Designing a minibinder against a Brassicaceae C2 domain-containing protein

A cysteine sits midway along the strand where this target, a C2 domain-containing protein from Brassicaceae, meets a 63-residue minibinder. All structures and binding outcomes here come from computation, and none has been measured.

Target sequence: MSRESLLLSAEKPTPRERLGVSSASALGQKGMTTRKLEITAVSAEGLLIGGKPVKKNAFVAFDIAGNYSNRAMRTEVCGDYPVWKENLETEFSLPPEKKEGFMYVRVYCEISGGNDKHVVTARVPIKDFTGEYAPEGFLQCLSYRLWDDYGKRNGIVNFSARIVPISKPGLRPFWLR

Starting design: MSEDLEYEVRYDPEYGPQLKIRLRVEPNTVLTSSLPLEPGASIEEEVEEFLEHYDEKVRRFLR

The predicted pose of the binder on its target:
């Protein structure tokens, strides 16, 4: 345990705010761009860790950048094979038509003590399950290459996605009558 | 049967060219594969490989 306290030079200040974007008013359409995303996490094929098939401790998580999808949209760990067949759902906001949005599909190995080890990632354009080729209500069955941290291919993830329009929030509380 | 298959190459800013193949397998169900296209690879061979294995993929997504 070398917790040696060296005299660290002060951290140099980082360049602060770099606002290269125009201030676009997107508030007027938030309610119209929110959707419910239903995912079935099916399986990962050909996935190796250390040259060996993955067993018993793998789970997959779905992360939409810049959205609330970061919380808890993951499967339980798999059994003998990375086959999950688990249904997940979240709300997210559709990206503006001109802006490319992505969902990141990440496979982890769960380690004792709660420290999960990331193994591979697939980068899924949101337009692949929300755009003109993916009408709402249709089931999109998606297979994407998984990549390791070195940019090498490792496995293919299979999942399905369906976009369901959300009724306006506030189905009025007269349910309580 | 013949118009249920579409494919295109789309460029990913990080991973380069991706061959996307879409196949309608039921009225409201689309099977989509997005895999990297290697330099010099034959698009026709990649599409044929996708079709060769689609029955297995359909069975894994649909019951």

That cysteine is the target's C141. In the starting model, the binder's third strand pairs with the target backbone from L139 to S143. The binder's helix lies on one side of this pairing and its first two strands on the other. Each candidate carries one mutation and is compared with the incumbent, the best design so far.

1. Problem: In the binder's helix, F61 packs against the target's V42, C141, L142, N158, F159 and S160. What does F to M at position 61 do? Solution: The mutation is predicted to be neutral, and the starting design stays. M61 gives up V42 and S160 but keeps the rest, probably because its long, flexible side chain can follow much of the same surface.

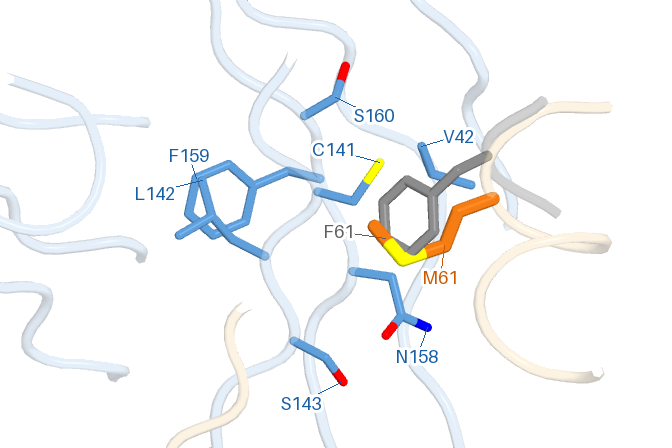
F to M at position 61 near the target's V42, C141, L142 and F159, with the old side chain gray, the new one orange and target residues blue. Only one of the repeated predictions is pictured each time, with dashes for its possible hydrogen bonds; the text follows the consensus of the predictions, so the two can differ.

2. Problem: With F61 still covering the patch around the target's C141, how does F to P at position 61 fare? Solution: This candidate is a far poorer predicted binder and is dropped. It has no reliable modelled pose. Proline offers little reach and lacks the backbone NH that a helix uses, so both packing and helix may suffer.

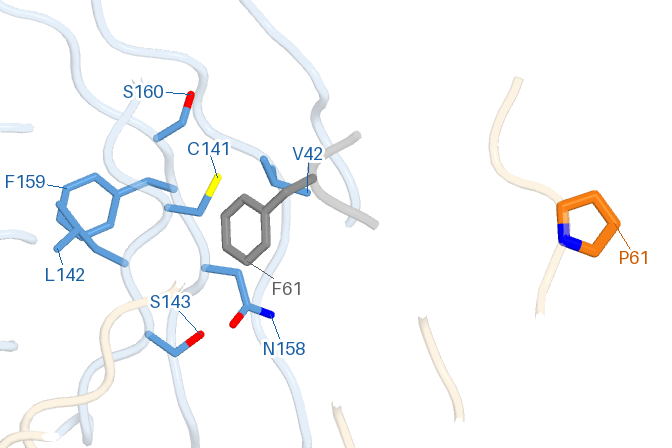
F to P at position 61, overlaid on the incumbent's pose, near the target's V42, C141, L142 and F159.

3. Problem: The binder's helical E44 makes no lasting contact with the target. What follows from E to D at position 44? Solution: The change is predicted to be beneficial, and the candidate becomes the incumbent. D44 keeps the negative charge on a shorter side chain and also stays clear of the target, so contacts do not explain the gain.

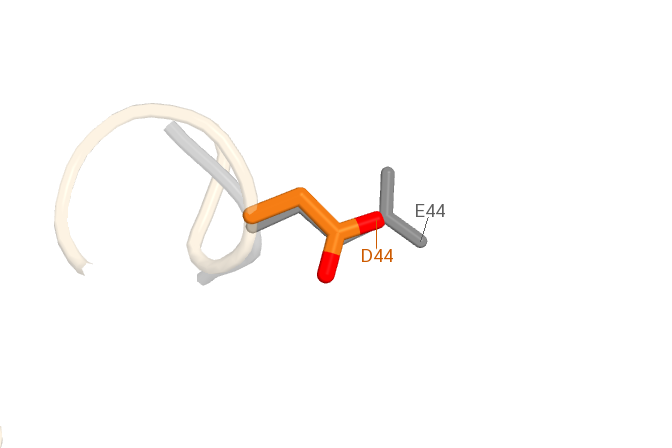
E to D at position 44, with no target residue close enough to draw.

4. Problem: In the incumbent, K57 of the binder's helix only grazes the target's S143. What is the effect of reversing its charge, with K to E at position 57? Solution: Predicted binding is about the same, and K57 stays. E57 brushes S143 just as lightly, which suggests that charge matters little here.

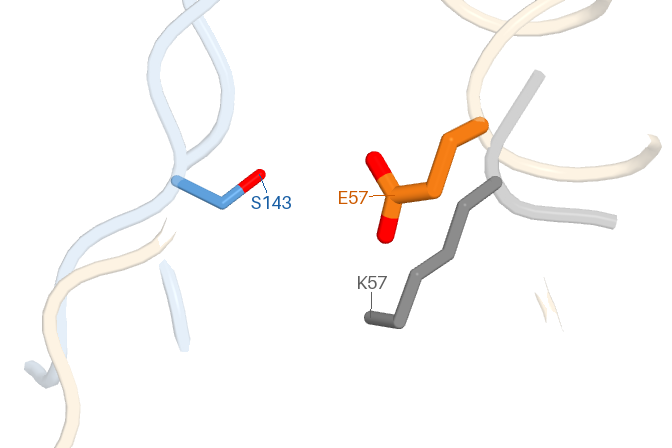
K to E at position 57 beside the target's S143.

5. Problem: On the binder's third strand, S34 makes backbone hydrogen bonds with the target's S143 and R145 and rests against Y144. What happens with S to T at position 34? Solution: The mutation is predicted to be strongly deleterious and is discarded. The model cannot place this candidate with confidence, so any reason is tentative. Threonine branches right next to the backbone, where its extra methyl group may crowd the strand pairing.

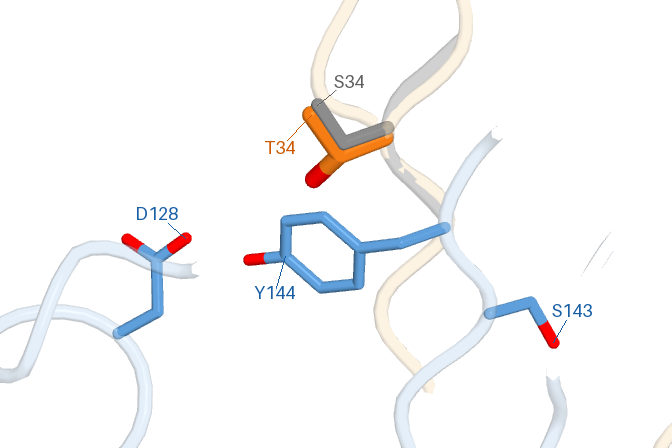
S to T at position 34, overlaid on the incumbent's pose, near the target's D128, S143 and Y144.

6. Problem: On the same strand, the binder's V30 pairs through its backbone with the target's L139 and C141 and touches Q140. How does V to F at position 30 compare? Solution: It gives a better predicted binder, which takes over as incumbent. F30 keeps those contacts and reaches the target's F138. Elsewhere, the binder's R10 gains a salt bridge to the target's D128, while the binder's R22 trades its own for a hydrogen bond to the backbone of Y133. The binder's R63 backbone also bonds to the target's K85. Either the added packing or these rearrangements could account for the gain.

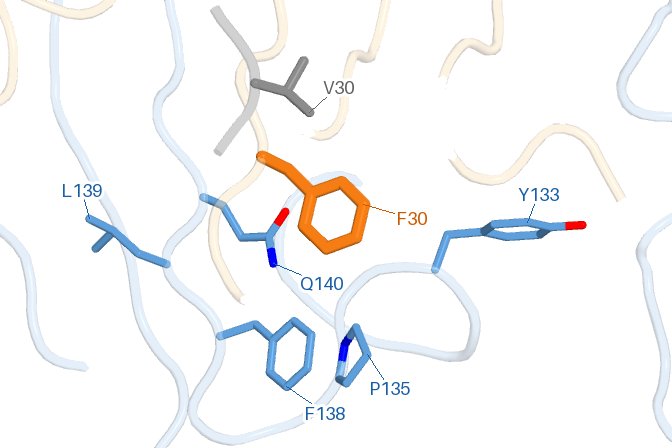
V to F at position 30 near the target's F138, L139 and Q140.

7. Problem: I43, in the binder's helix, has no persistent target contact. What comes of I to H at position 43? Solution: The prediction is neutral, so I43 is retained. The pose shifts, but H43 finds no stable partner either, suggesting that this position adds little to the interface.

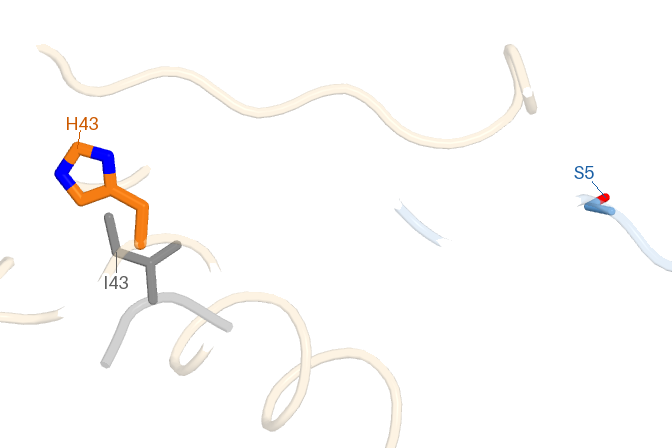
I to H at position 43 with the target's S5.

8. Problem: The binder's F30 lies against the target's F138 and Q140 while its backbone pairs with L139 and C141. What does F to D at position 30 bring? Solution: This mutation is predicted to be beneficial and is carried forward. The pose shifts, and D30 keeps the pairing and the Q140 packing while adding a hydrogen bond to Q140. The binder's R24 now packs on the target's F138. The binder's T29 and R63 lose contacts with the target's L139 and K85, respectively. A ring is evidently unnecessary here, and a carboxylate plausibly suits the amide of Q140.

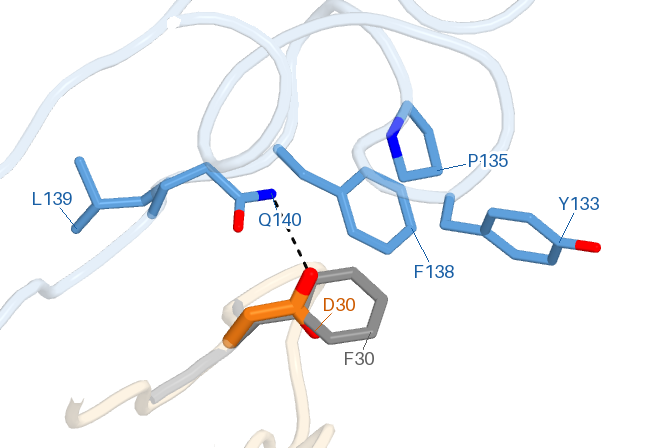
F to D at position 30 near the target's P135, F138 and Q140.

9. Problem: K20, on the binder's second strand, packs against the target's D128 and forms a salt bridge with it. How does K to F at position 20 turn out? Solution: Predicted binding holds level, and the incumbent stands. F20 keeps the packing without the salt bridge. The binder's R22 gains a hydrogen bond to the D128 backbone, perhaps compensating, while its R10 comes near the target's like-charged K127.

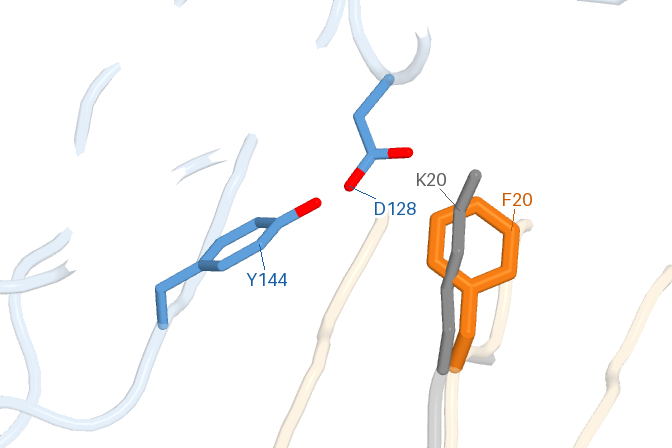
K to F at position 20 near the target's D128 and Y144.

10. Problem: From the binder's first strand, R10 also forms a salt bridge with the target's D128. What is the result of R to K at position 10? Solution: The candidate is neither a better nor a poorer predicted binder, and R10 stays. K10 holds no steady contact. The binder's K20 loses its packing on D128, and its T29 regains the target's L139. This particular salt bridge seems dispensable when the positive charge remains.

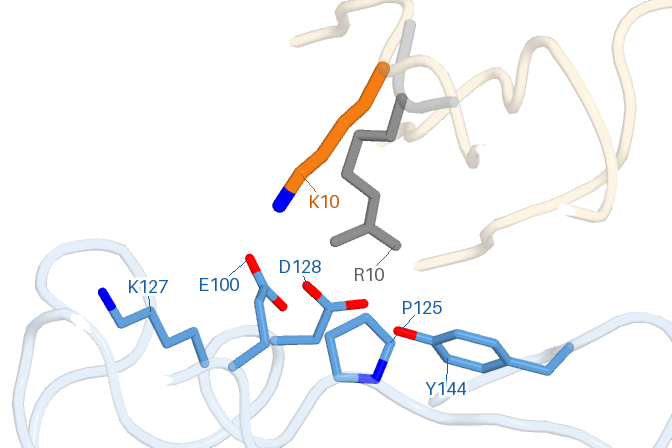
R to K at position 10 near the target's P125, K127 and D128.

11. Problem: The binder's second-strand R24 hydrogen bonds to the backbone of the target's Y133 and packs on P135 and F138. Where does R to K at position 24 lead? Solution: It is predicted to be deleterious and is set aside. K24 loses hold of that loop, although the binder's E14 and T29 pick up the target's R123 and L139, respectively. Charge alone appears insufficient: arginine's flat guanidinium group can pack and donate hydrogen bonds in a way lysine's tip cannot.

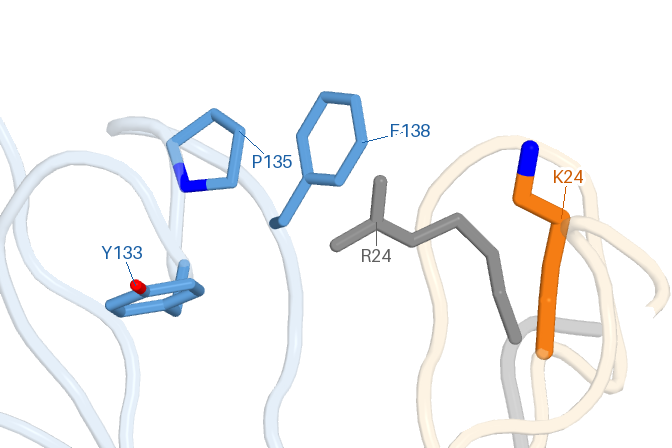
R to K at position 24 near the target's Y133, P135 and F138.

12. Problem: The binder's R10 still forms its salt bridge with the target's D128. What about R to M at position 10? Solution: The result is a poorer predicted binder, so the incumbent remains. M10 makes only glancing contact with the target's K127. Since lysine also loses the salt bridge yet is tolerated, the likelier cost is removing the positive charge.

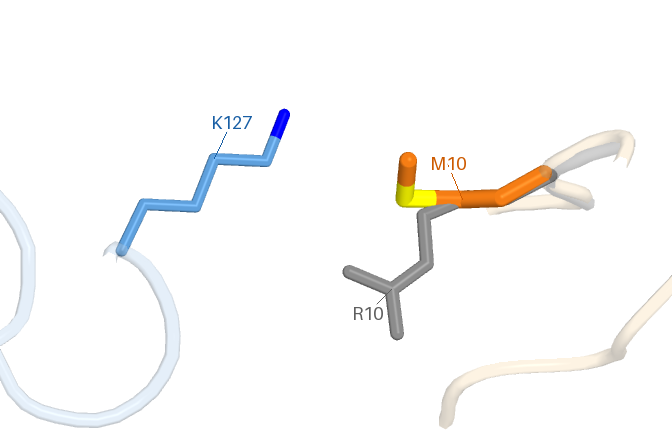
R to M at position 10 beside the target's K127, with the incumbent overlaid on the candidate's pose.

13. Problem: On the binder's second strand, R22 packs against the target's Y133 and hydrogen bonds to its backbone. How does R to I at position 22 perform? Solution: The mutation is predicted to be neutral and is not kept. The pose shifts, leaving I22 just brushing the target's R18. The binder's E6 forms a salt bridge with R18, and its Y7 packs on the target's R16. Because the binder sits differently, the tie says little about whether isoleucine suits the original site.

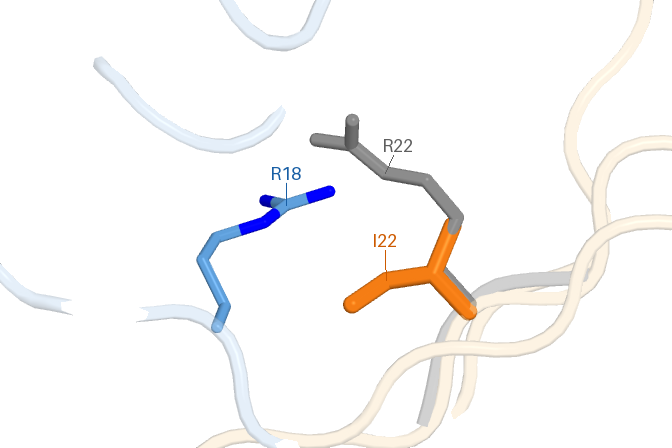
R to I at position 22 beside the target's R18, with the incumbent overlaid on the candidate's pose.

14. Problem: The binder's S34 pairs with the target's S143 and R145 and touches Y144. What does S to K at position 34 change? Solution: Predicted binding is essentially unchanged, and S34 stays. K34 keeps S143 and Y144, loses the R145 bond and forms a salt bridge with the target's D128. The binder's K20 and R22 lose their packing on D128 and Y133, respectively, so gains and losses may cancel. That lysine fits suggests threonine's difficulty is branching rather than size.

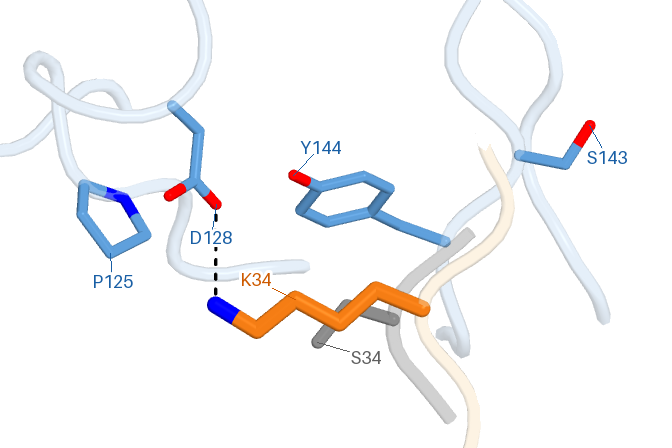
S to K at position 34 near the target's D128, S143 and Y144.

15. Problem: Y15, on the binder's second strand, leans on the target's W147. What is the outcome of Y to I at position 15? Solution: This is a neutral mutation in the prediction, and Y15 is retained. I15 also packs on W147, so a nonpolar surface seems sufficient, with or without a ring.

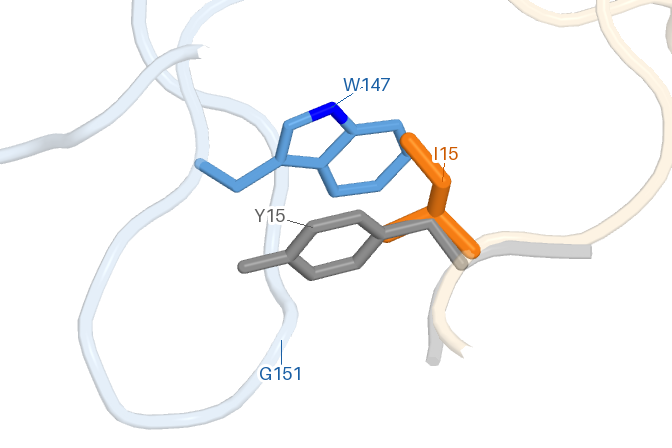
Y to I at position 15 near the target's W147 and G151.

16. Problem: The binder's F61 covers the target's V42, C141, L142, N158 and F159. How does F to L at position 61 fare? Solution: The candidate is a much poorer predicted binder and is dropped. L61 touches only C141 and N158. Methionine, tested on the starting design, keeps L142 and F159 as well, so reach and shape probably matter beyond hydrophobicity alone.

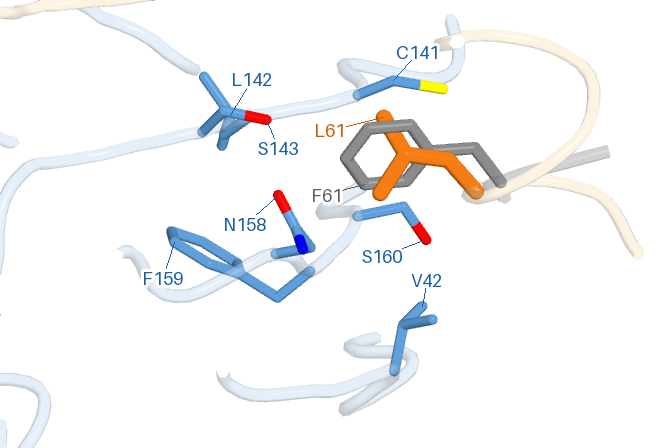
F to L at position 61 near the target's V42, C141, L142, N158 and F159.

The best design overall is candidate 8, which carries E to D at position 44 and, by way of phenylalanine, V to D at position 30. It is a far better predicted binder than the starting design, and its interface is modelled with confidence.

Final design: MSEDLEYEVRYDPEYGPQLKIRLRVEPNTDLTSSLPLEPGASIDEEVEEFLEHYDEKVRRFLR

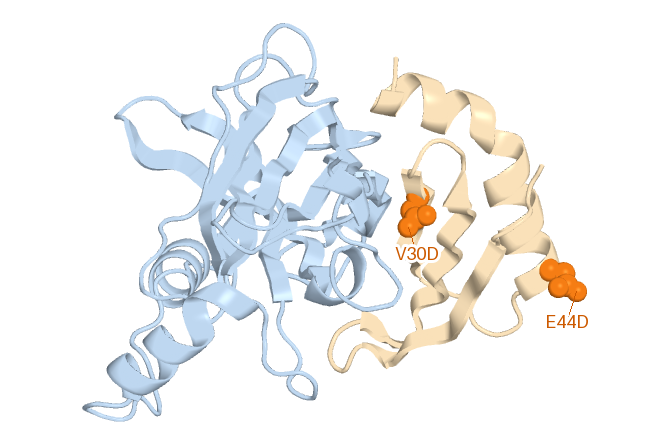
The whole final complex, with the target pale blue, the binder pale orange and the side chains that differ from the start as orange spheres.

The predictions favor a binder whose strand, from positions 30 to 34, pairs with the target backbone from L139 to R145. Position 30 does best with aspartate, which hydrogen bonds to the target's Q140. Position 34 accepts unbranched serine or lysine. Position 61 needs a nonpolar side chain that reaches the target's L142 and F159, as phenylalanine and methionine do.

Around this core, the predictions favor arginine at binder position 24 against the target's Y133, P135 and F138, and a positive charge at position 10 near D128. Aspartate is preferred to glutamate at position 44, for reasons the contacts do not reveal. Positions 15, 20, 43 and 57 tolerate the mutations tried, as does 22 with a changed pose. The choices to avoid, on these predictions, are proline or leucine at 61, threonine at 34, lysine at 24 and methionine at 10.